# A nanobody against a ribonuclease P protein

The target was the ribonuclease P protein component from Syntrophomonadaceae, possibly a single domain of it: MLNRMFRISKSKDYQHTYRNGLKIPGKYLIAYISANGMGKNRFGVVASKKVGNAVKRNKAKRRLRAIARESQGKLSQGHDIVMIARQSMVGADYNRIEKDFYTVMKKARLC

The starting binder was a nanobody of 113 residues: DVQLQASGGGSVQAGGSLRLSCVASQNLSDSVFMGWYRQVPGSQRERVALIHADITNYAGSVEGRFTISRDNAKNSIYLQMNNLKPEDSAVYYCRARGSRDYWGQGTQVTVSS

Predicted starting complex, target first:
């Protein structure tokens, strides 16, 4: 699991990323990425009711957090990264979602 | 340690054009976000345009009139400002942000009616 210091926890920081970040859509997720001026990356995960019920949303969030945790050390630092689960993520293989994440990060030049 | 030098400001009549340049003192990582902000005295700096990985983001008030571009070989970004309005008069600042946050000194743009 992601350490709390690597999570976006404040509503204002999510709003800043939506407003002043770059939107990069993938097949299974959408990333909003902003520069945070810190020496570390921070991650936020979002699953709306479009993903499904609470069980499906919680599973989607856990999978995105796991991918983010395993990405530590593989990405350029200094970014707030909000990942929004798409409905297509439901039922998809973890490996396919992870590949999509890195495709999105490469488009953002974070790897 | 990184310095940003903005230039290209000046006075122009409404409807005119200006091109701003911002040069970084050294190569910046591909992960660094670059952009233009502007400030009228007594107000906060407002975002004008951002560029990263050929993806751009514009303030609504300038969309369609302003174009941000990047030349990595020259460590530079540009802001082409067309169809300028008096409301565009401000000091324009370039910014580079990643793990650290750098601002240029600014360049004055004045648009007369």
């Amino acid at each position: 699991m992601l350490n709390r210091m690597f999570r976006i926890s404040k509503s204002k920081d999510y709003q800043h990323t939506y407003r002043n970040g770059l939107k990069i859509p993938g097949k299974y997720l959408i990333a909003y990425i902003s520069a945070n001026g810190m020496g570390k990356n921070r991650f936020g995960v979002v699953a709306s009711k479009k993903v499904g019920n609470a069980v499906k949303r919680n599973k989607a969030k856990r999978r995105l957090r796991a991918i983010a945790r395993e990405s530590q050390g593989k990405l350029s630092q200094g970014h707030d990264i909000v990942m929004i689960a798409r409905q297509s993520m439901v039922g998809a293989d973890y490996n396919r979602i992870e590949k999509d994440f890195y495709t999105v990060m490469k488009k953002a030049r974070l790897c | 340690d990184v310095q940003l030098q903005a230039s290209g400001g000046g006075s122009v009549q409404a409807g005119g054009s200006l091109r701003l340049s911002c040069v970084a003192s050294q190569n910046l990582s591909d992960s660094v976000f670059m952009g233009w902000y502007r400030q009228v005295p007594g107000s906060q700096r407002e975002r004008v345009a951002l560029i990263h990985a050929d993806i751009t983001n514009y303030a609504g008030s300038v969309e369609g009139r302003f174009t941000i571009s990047r030349d990595n070989a020259k460590n530079s970004i540009y802001l082409q400002m067309n169809n300028l309005k008096p409301e565009d008069s401000a000091v324009y600042y370039c910014r580079a942000r990643g793990s650290r946050d750098y601002w240029g000194q600014g360049t004055q743009v004045t648009v007369s009616s």

Residues are numbered sequentially along each chain, without an antibody numbering scheme. All structures here were computed, and every binding outcome is a prediction from those models rather than a measurement.

The site centered on target strands carrying Leu22, Ile24, Ile33, Ser34, Ala35 and His79. Asn20 and Gly21 lay along one edge, with Gly37 and the stretch from Lys107 to Leu110 nearby. The binder met this surface with its three variable loops, CDR1, CDR2 and CDR3, and with framework residue Arg47. Each variant was compared with the baseline, the best design up to that point.

## The three loops and the strand surface

The first variant changed binder Asp30 to Tyr, His52 to Ile and Gly98 to Met. Asp30 in CDR1 had only grazed target Arg109. His52 in CDR2 had rested against Leu22, Ala108 and Arg109 and hydrogen-bonded to the Ala108 backbone, while Gly98 in CDR3 had made a backbone-to-backbone hydrogen bond with Gly37. With these substitutions, the predicted hold on the target loosened, and no reliable binding geometry emerged. Isoleucine cannot reproduce histidine's side-chain hydrogen bond, but any of the three changes could have been responsible.

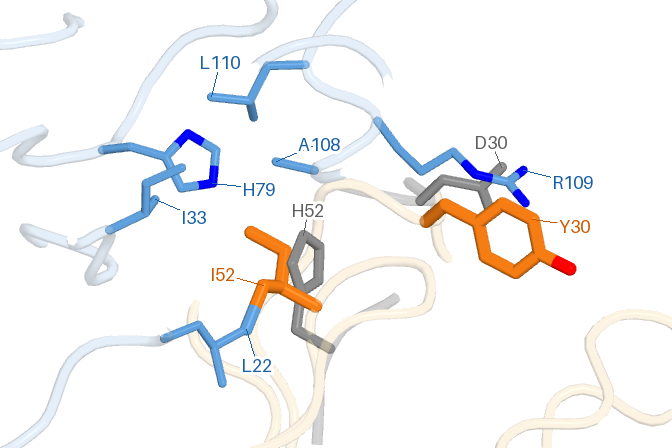
His52 to Ile and Asp30 to Tyr near target Leu22, Ala108 and Arg109, with old side chains in gray, new ones in orange and target residues in blue. The close-ups each come from a single predicted structure, whose polar contacts are dashed; the text goes by what most predictions agree on, which may be fewer bonds.

Next, binder Phe33 in CDR1 was changed to Tyr. Its ring had lain against target Leu22, Ile33, Ser34, Ala35 and His79. In silico, the substitution should leave affinity about the same, so the baseline was retained. Tyrosine kept this packing, except at Ser34, and hydrogen-bonded to His79. Elsewhere, binder Ser31 lost its bond to His79, Tyr37 replaced Arg47 as the partner of target Asn20, and binder Asn57 shifted from Gly21 to Lys23. The gains and losses may have cancelled.

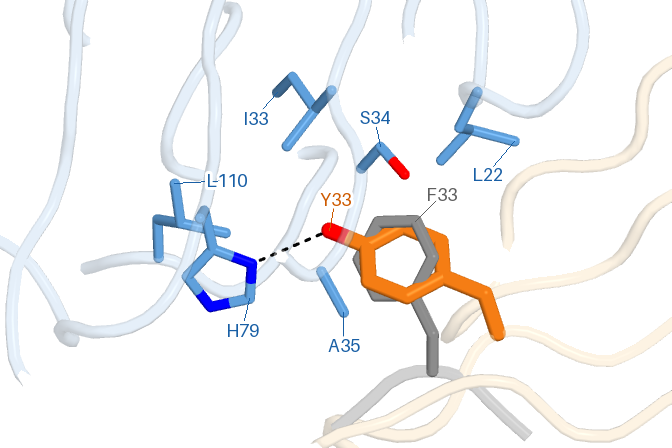
Phe33 to Tyr among target Leu22, Ile33, Ala35 and His79.

The same Phe33, seated between target Leu22 and His79, was then changed to Trp. The binder appeared in the model to bind less tightly, and its placement became uncertain. The fused rings of tryptophan were probably too broad for a space that accepted a single ring.

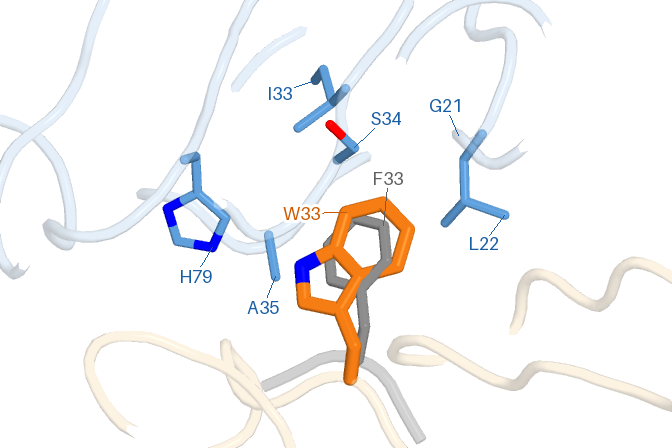
Phe33 to Trp beside target Leu22, Ile33 and His79.

Another variant combined binder Asp30 to Leu, Asp54 to Ser and Gly98 to Leu. Asp30 had been marginally in contact with target Arg109, Asp54 in CDR2 had no consistent partner, and Gly98 bonded to the Gly37 backbone. The computed hold loosened, leaving no dependable complex to inspect. A side chain at position 98 might have crowded the target, although the loss of two negative charges facing a basic protein could also have mattered.

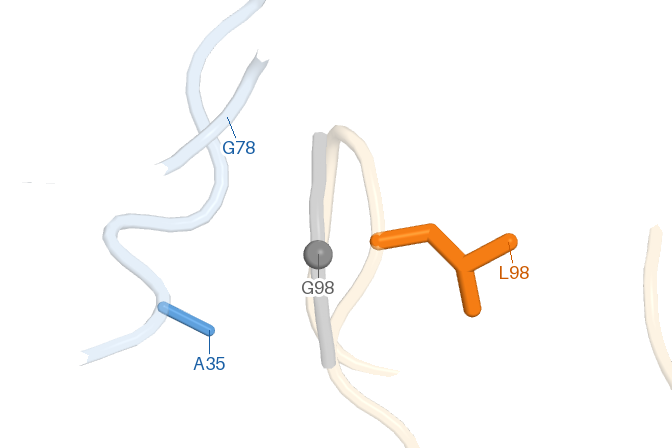
Gly98 to Leu near target Ala35 and Gly78, overlaid on the baseline pose.

Binder Gly98, the backbone partner of target Gly37, was then changed on its own to Pro. In silico, this should lower affinity, and the model could not settle on a position for the binder. Proline restricts the backbone and has no amide hydrogen to donate. Together with the Met and Leu variants, the result suggested that this loop benefited from glycine's small size or flexibility.

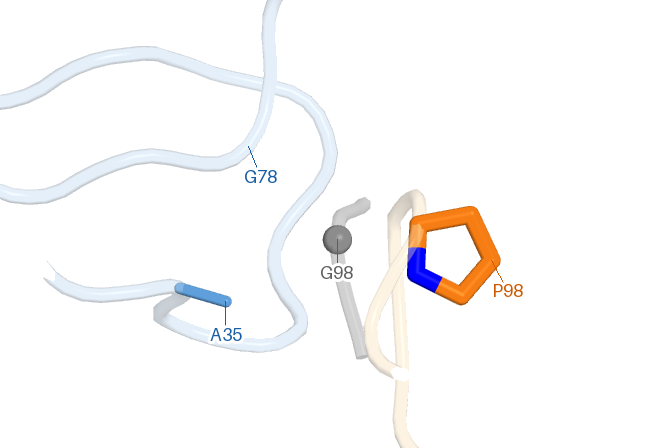
Gly98 to Pro near target Ala35 and Gly78, overlaid on the baseline pose.

## CDR1 and CDR2 around Leu22

Binder Phe33 to Leu, His52 to Trp and Ala53 to Trp came together. Phe33 and His52 had both touched target Leu22, and His52 and Ala53 had both touched Arg109. The binder appeared, by prediction, to bind less tightly and had no well-defined pose. Removing the ring at 33 could have left a gap, and adjacent tryptophans could have overfilled the CDR2 contact, but these effects were not separated.

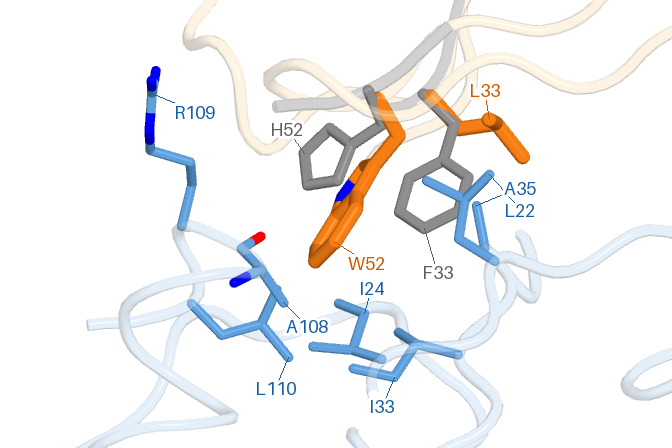
His52 to Trp and Phe33 to Leu near target Leu22, Ile33 and Arg109, overlaid on the baseline pose.

The next variant changed binder Val32 to Thr, Phe33 to Tyr and Ile55 to Val. Val32 had no steady target contact, Phe33 covered the strand surface, and Ile55 in CDR2 leaned on Leu22 and Ile24. The predicted hold tightened, and all three substitutions entered the baseline.

Tyr33 kept all of phenylalanine's packing and added the His79 hydrogen bond. Val55 reached Lys107 as well as Leu22 and Ile24, while Thr32 remained uninvolved. Binder Tyr37 now bonded to target Asn20, Arg47 moved its bond to the Gly21 backbone, and Leu50 settled against Gly21. The bonds from Ser31 to His79 and Asn57 to Gly21 disappeared. Since Tyr33 alone had been neutral, the gain probably needed one or both of its companions.

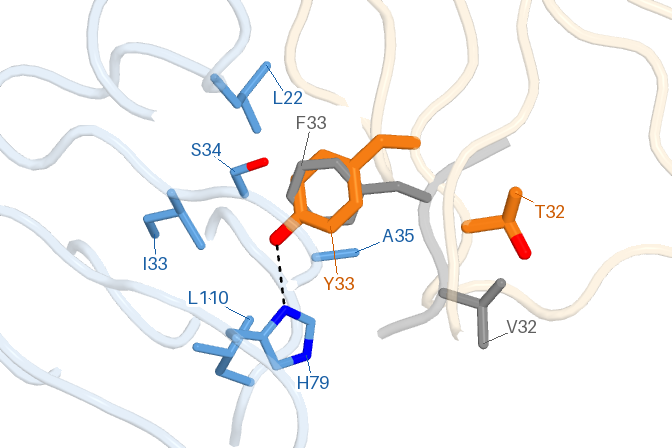
Phe33 to Tyr and Val32 to Thr, with target Leu22, Ile33, Ser34, Ala35 and His79.

## The strand edge at Lys23

Binder Asn57 in CDR2 was changed to Leu. In the new baseline it had touched target Leu22 and Lys23 and hydrogen-bonded to the Lys23 backbone. In silico, the substitution should lower affinity sharply, and no trustworthy pose remained. Leucine is similar in size but has no polar group, so it probably left the exposed strand edge without a hydrogen-bonding partner.

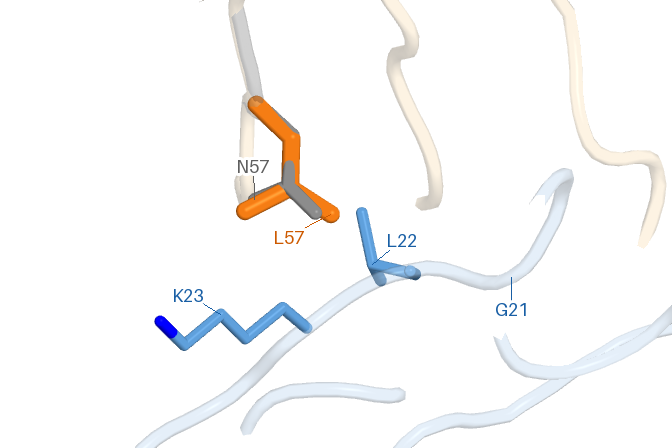
Asn57 to Leu beside target Gly21, Leu22 and Lys23, overlaid on the baseline pose.

Binder Asn57 to Gln was then combined with Arg97 to Ile and Ser99 to Arg, both in CDR3. Asn57 had held the Lys23 backbone. Arg97 had contacted target Ala35 and hydrogen-bonded to its backbone and to His16, and Ser99 had brushed Gly37. The modelled binder appeared to bind more tightly, and this variant became the baseline.

Gln57 preserved the Lys23 bond and the Leu22 contact, consistent with a need for a polar side chain there. Ile97 gave up arginine's hydrogen bonds and lay against Asn20, while Arg99 only skimmed Asn36 and Gly37. Binder His52 lost its packing with Ala108, and Val55 drew away from Ile24 and Lys107. These contacts did not explain the gain or single out a substitution.

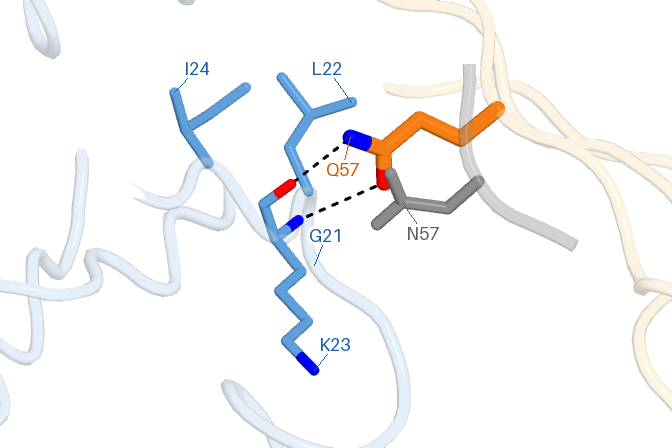
Asn57 to Gln along target Gly21, Leu22, Lys23 and Ile24.

## The surface between His79, Leu22 and Arg109

Binder Val55, which now nestled against target Leu22, Ala108 and Arg109, was changed to Trp. The predicted hold loosened greatly, and the binder could not be placed with confidence. This position had accommodated valine and isoleucine, so the much larger indole likely exceeded the available room.

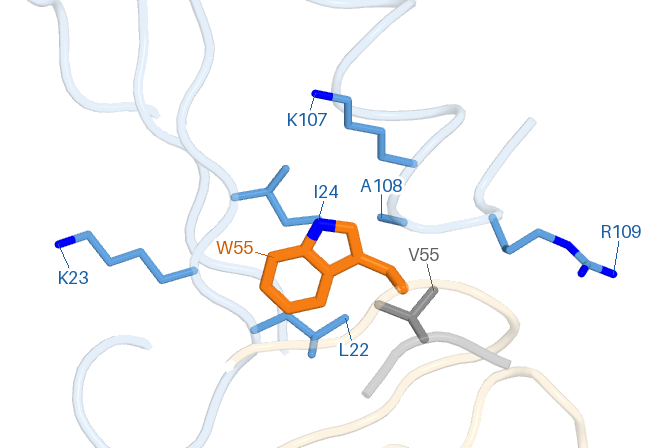
Val55 to Trp near target Leu22, Ile24, Ala108 and Arg109.

A further variant changed binder Tyr33 to Gln, Val55 to Glu and Arg99 to Gln. Tyr33 had covered the strands and bonded to His79, Val55 had adjoined Leu22, Ala108 and Arg109, and Arg99 had lightly touched Asn36 and Gly37. In silico, the combination should reduce affinity substantially, and it yielded no credible complex. Replacing both neighbors of target Leu22 with strongly polar residues plausibly cost hydrophobic packing, though no single change was isolated.

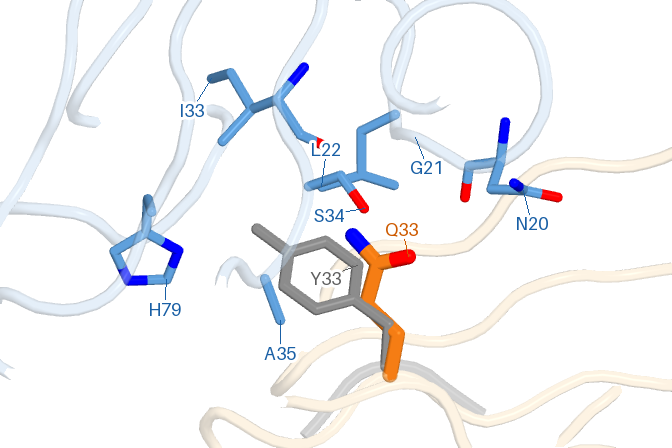
Tyr33 to Gln near target Leu22, Ile33 and His79, overlaid on the baseline pose.

Binder Ala53, whose methyl group met target Arg109, was changed to Val. The binder appeared to bind more tightly in the prediction, and Val53 was carried forward. Arg109 remained its only partner. An arginine has a nonpolar stem below its charged tip, and valine may have covered that stem more fully.

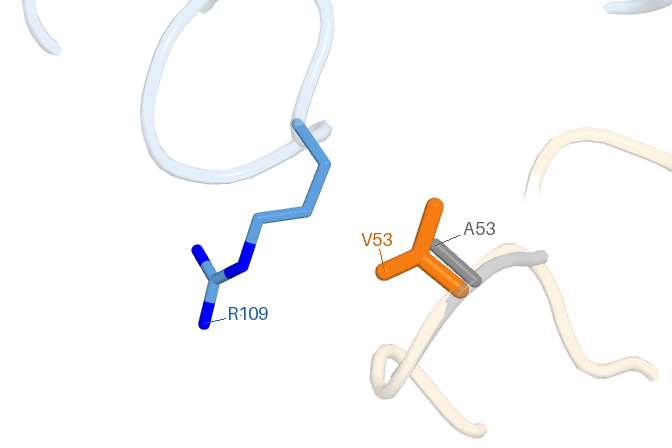
Ala53 to Val beside target Arg109.

Binder His52 was next changed to Tyr. It had been touching target Leu22 and hydrogen-bonding to the Ala108 backbone. The computed hold tightened, and Tyr52 joined the baseline. The Ala108 bond was gone, but the new ring contacted both Leu22 and His79. Spanning those residues was apparently worth more than the lost bond, a reminder that hydrogen bonds need not all be preserved.

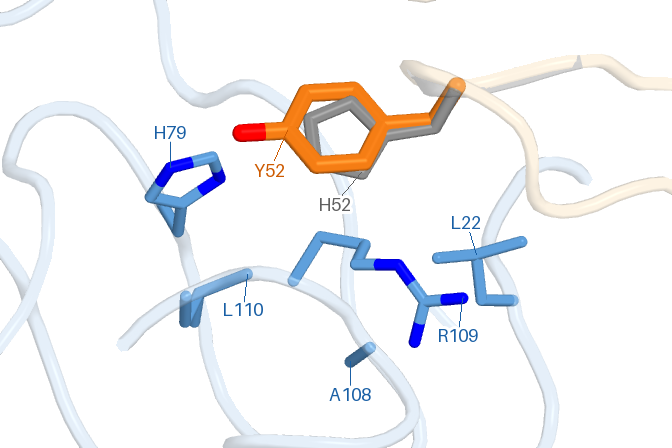
His52 to Tyr among target Leu22, His79, Ala108 and Arg109.

Binder Tyr33, still lying on the strands and bonded to target His79, was changed to Trp. In silico, this should lower affinity markedly, and the pose became unreliable. Tryptophan had now been unfavorable here in two backgrounds, supporting the inference of a size or shape limit.

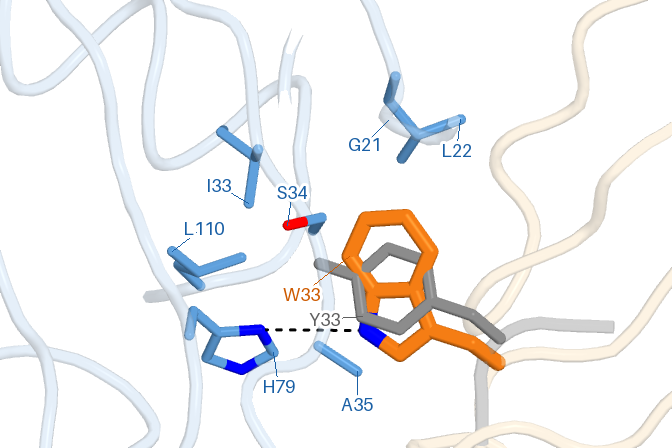
Tyr33 to Trp among target Leu22, Ile33, Ala35 and His79.

## The CDR2 rim and the central contacts

Three CDR2 substitutions followed: Leu50 to Tyr, Asp54 to Ser and Gln57 to Tyr. Leu50 had sat against target Gly21 and Leu22, Asp54 had by now formed a salt bridge with Arg109, and Gln57 had touched Leu22 and bonded to the Lys23 backbone. The modelled binder appeared to bind far less tightly, with no convincing orientation. Serine could not maintain the salt bridge, and the tyrosines may have crowded the strand edge, but their shares of the loss were unknown.

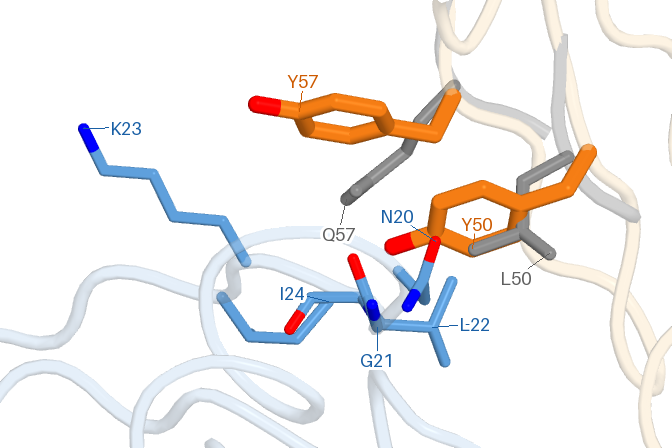
Leu50 to Tyr and Gln57 to Tyr along target Gly21, Leu22 and Lys23, overlaid on the baseline pose.

Binder Tyr33 to Phe, Tyr52 to His and Val55 to Ile restored three starting residues. All three positions had contacted target Leu22, with both tyrosines also reaching His79 and Val55 reaching Arg109. The predicted hold loosened greatly. Phe33 kept Leu22, Ile33 and Ser34 but lost Ala35 and His79. His52 regained the Ala108 bond while also losing His79, and Ile55 had the same partners as valine. Neither ring now engaged His79, a likely contributor to the drop.

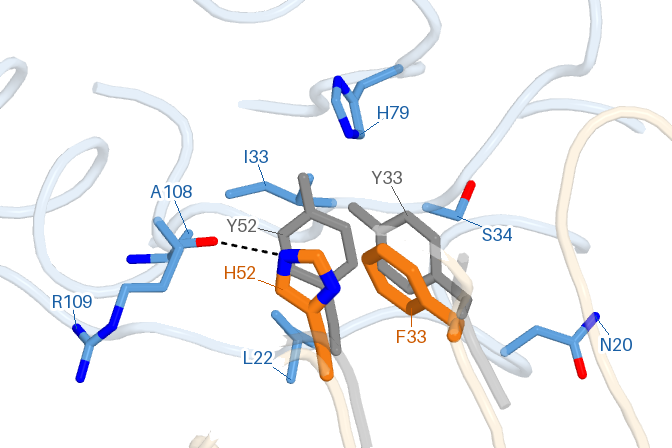
Tyr33 to Phe and Tyr52 to His near target Leu22, Ile33, His79 and Ala108.

Binder Tyr33, which stretched from target Leu22 to His79, was also changed to Val. In silico, this should lower affinity steeply, and no secure pose was found. Valine was presumably too short to cover the surface, and its side chain could not hydrogen-bond to His79.

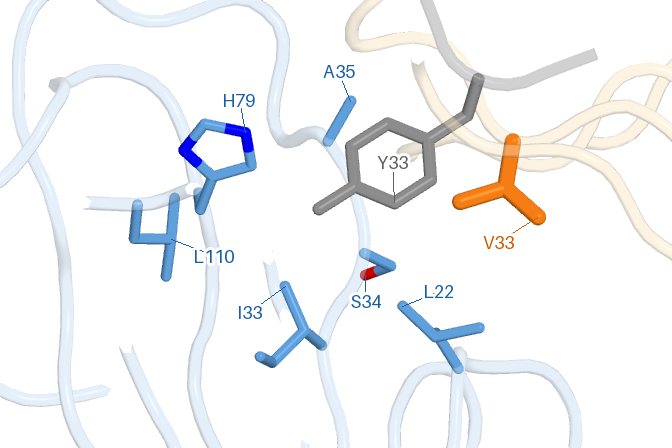
Tyr33 to Val among target Leu22, Ile33, Ala35 and His79.

## What the target wants from a binder

The best design carried Thr32, Tyr33, Tyr52, Val53, Val55, Gln57, Ile97 and Arg99. Its interface was modelled with confidence, and it was predicted to bind far more tightly than the starting nanobody.

Its sequence was: DVQLQASGGGSVQAGGSLRLSCVASQNLSDSTYMGWYRQVPGSQRERVALIYVDVTQYAGSVEGRFTISRDNAKNSIYLQMNNLKPEDSAVYYCRAIGRRDYWGQGTQVTVSS

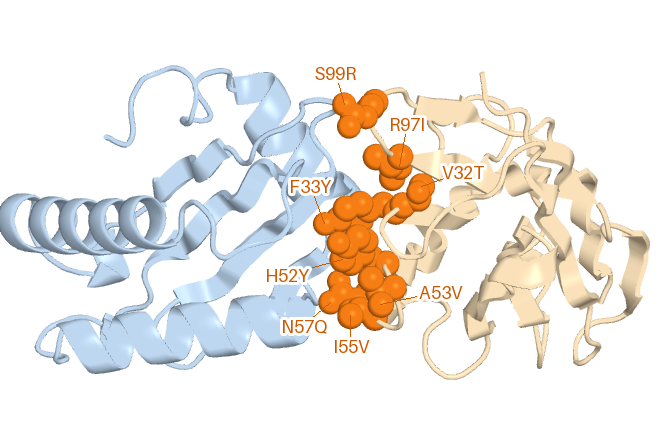
The final complex, with the target in pale blue, the binder in pale orange and side chains that differ from the start as orange spheres.

The predictions favored a close-fitting cover over target Leu22, supplied by binder positions 33, 50, 52, 55 and 57. Position 33 suited a single aromatic ring, with tyrosine adding a hydrogen bond to His79, and tyrosine at 52 linked Leu22 to His79. Compact hydrophobic residues at 53 and 55 suited the surface around Arg109.

Around this core, the models favored polar partners: an amide at binder position 57 for the Lys23 backbone, Asp54 for Arg109, and Tyr37, Arg47 and Arg95 for the region of Asn20 and Gly21. Of these, only position 57 was tested alone.

The predictions argued against tryptophan at 33 or 55, valine at 33, leucine at 57 and proline at 98. Other replacements of Gly98, and polar residues at 33 and 55, fared poorly only in combinations, so they warrant caution on weaker evidence.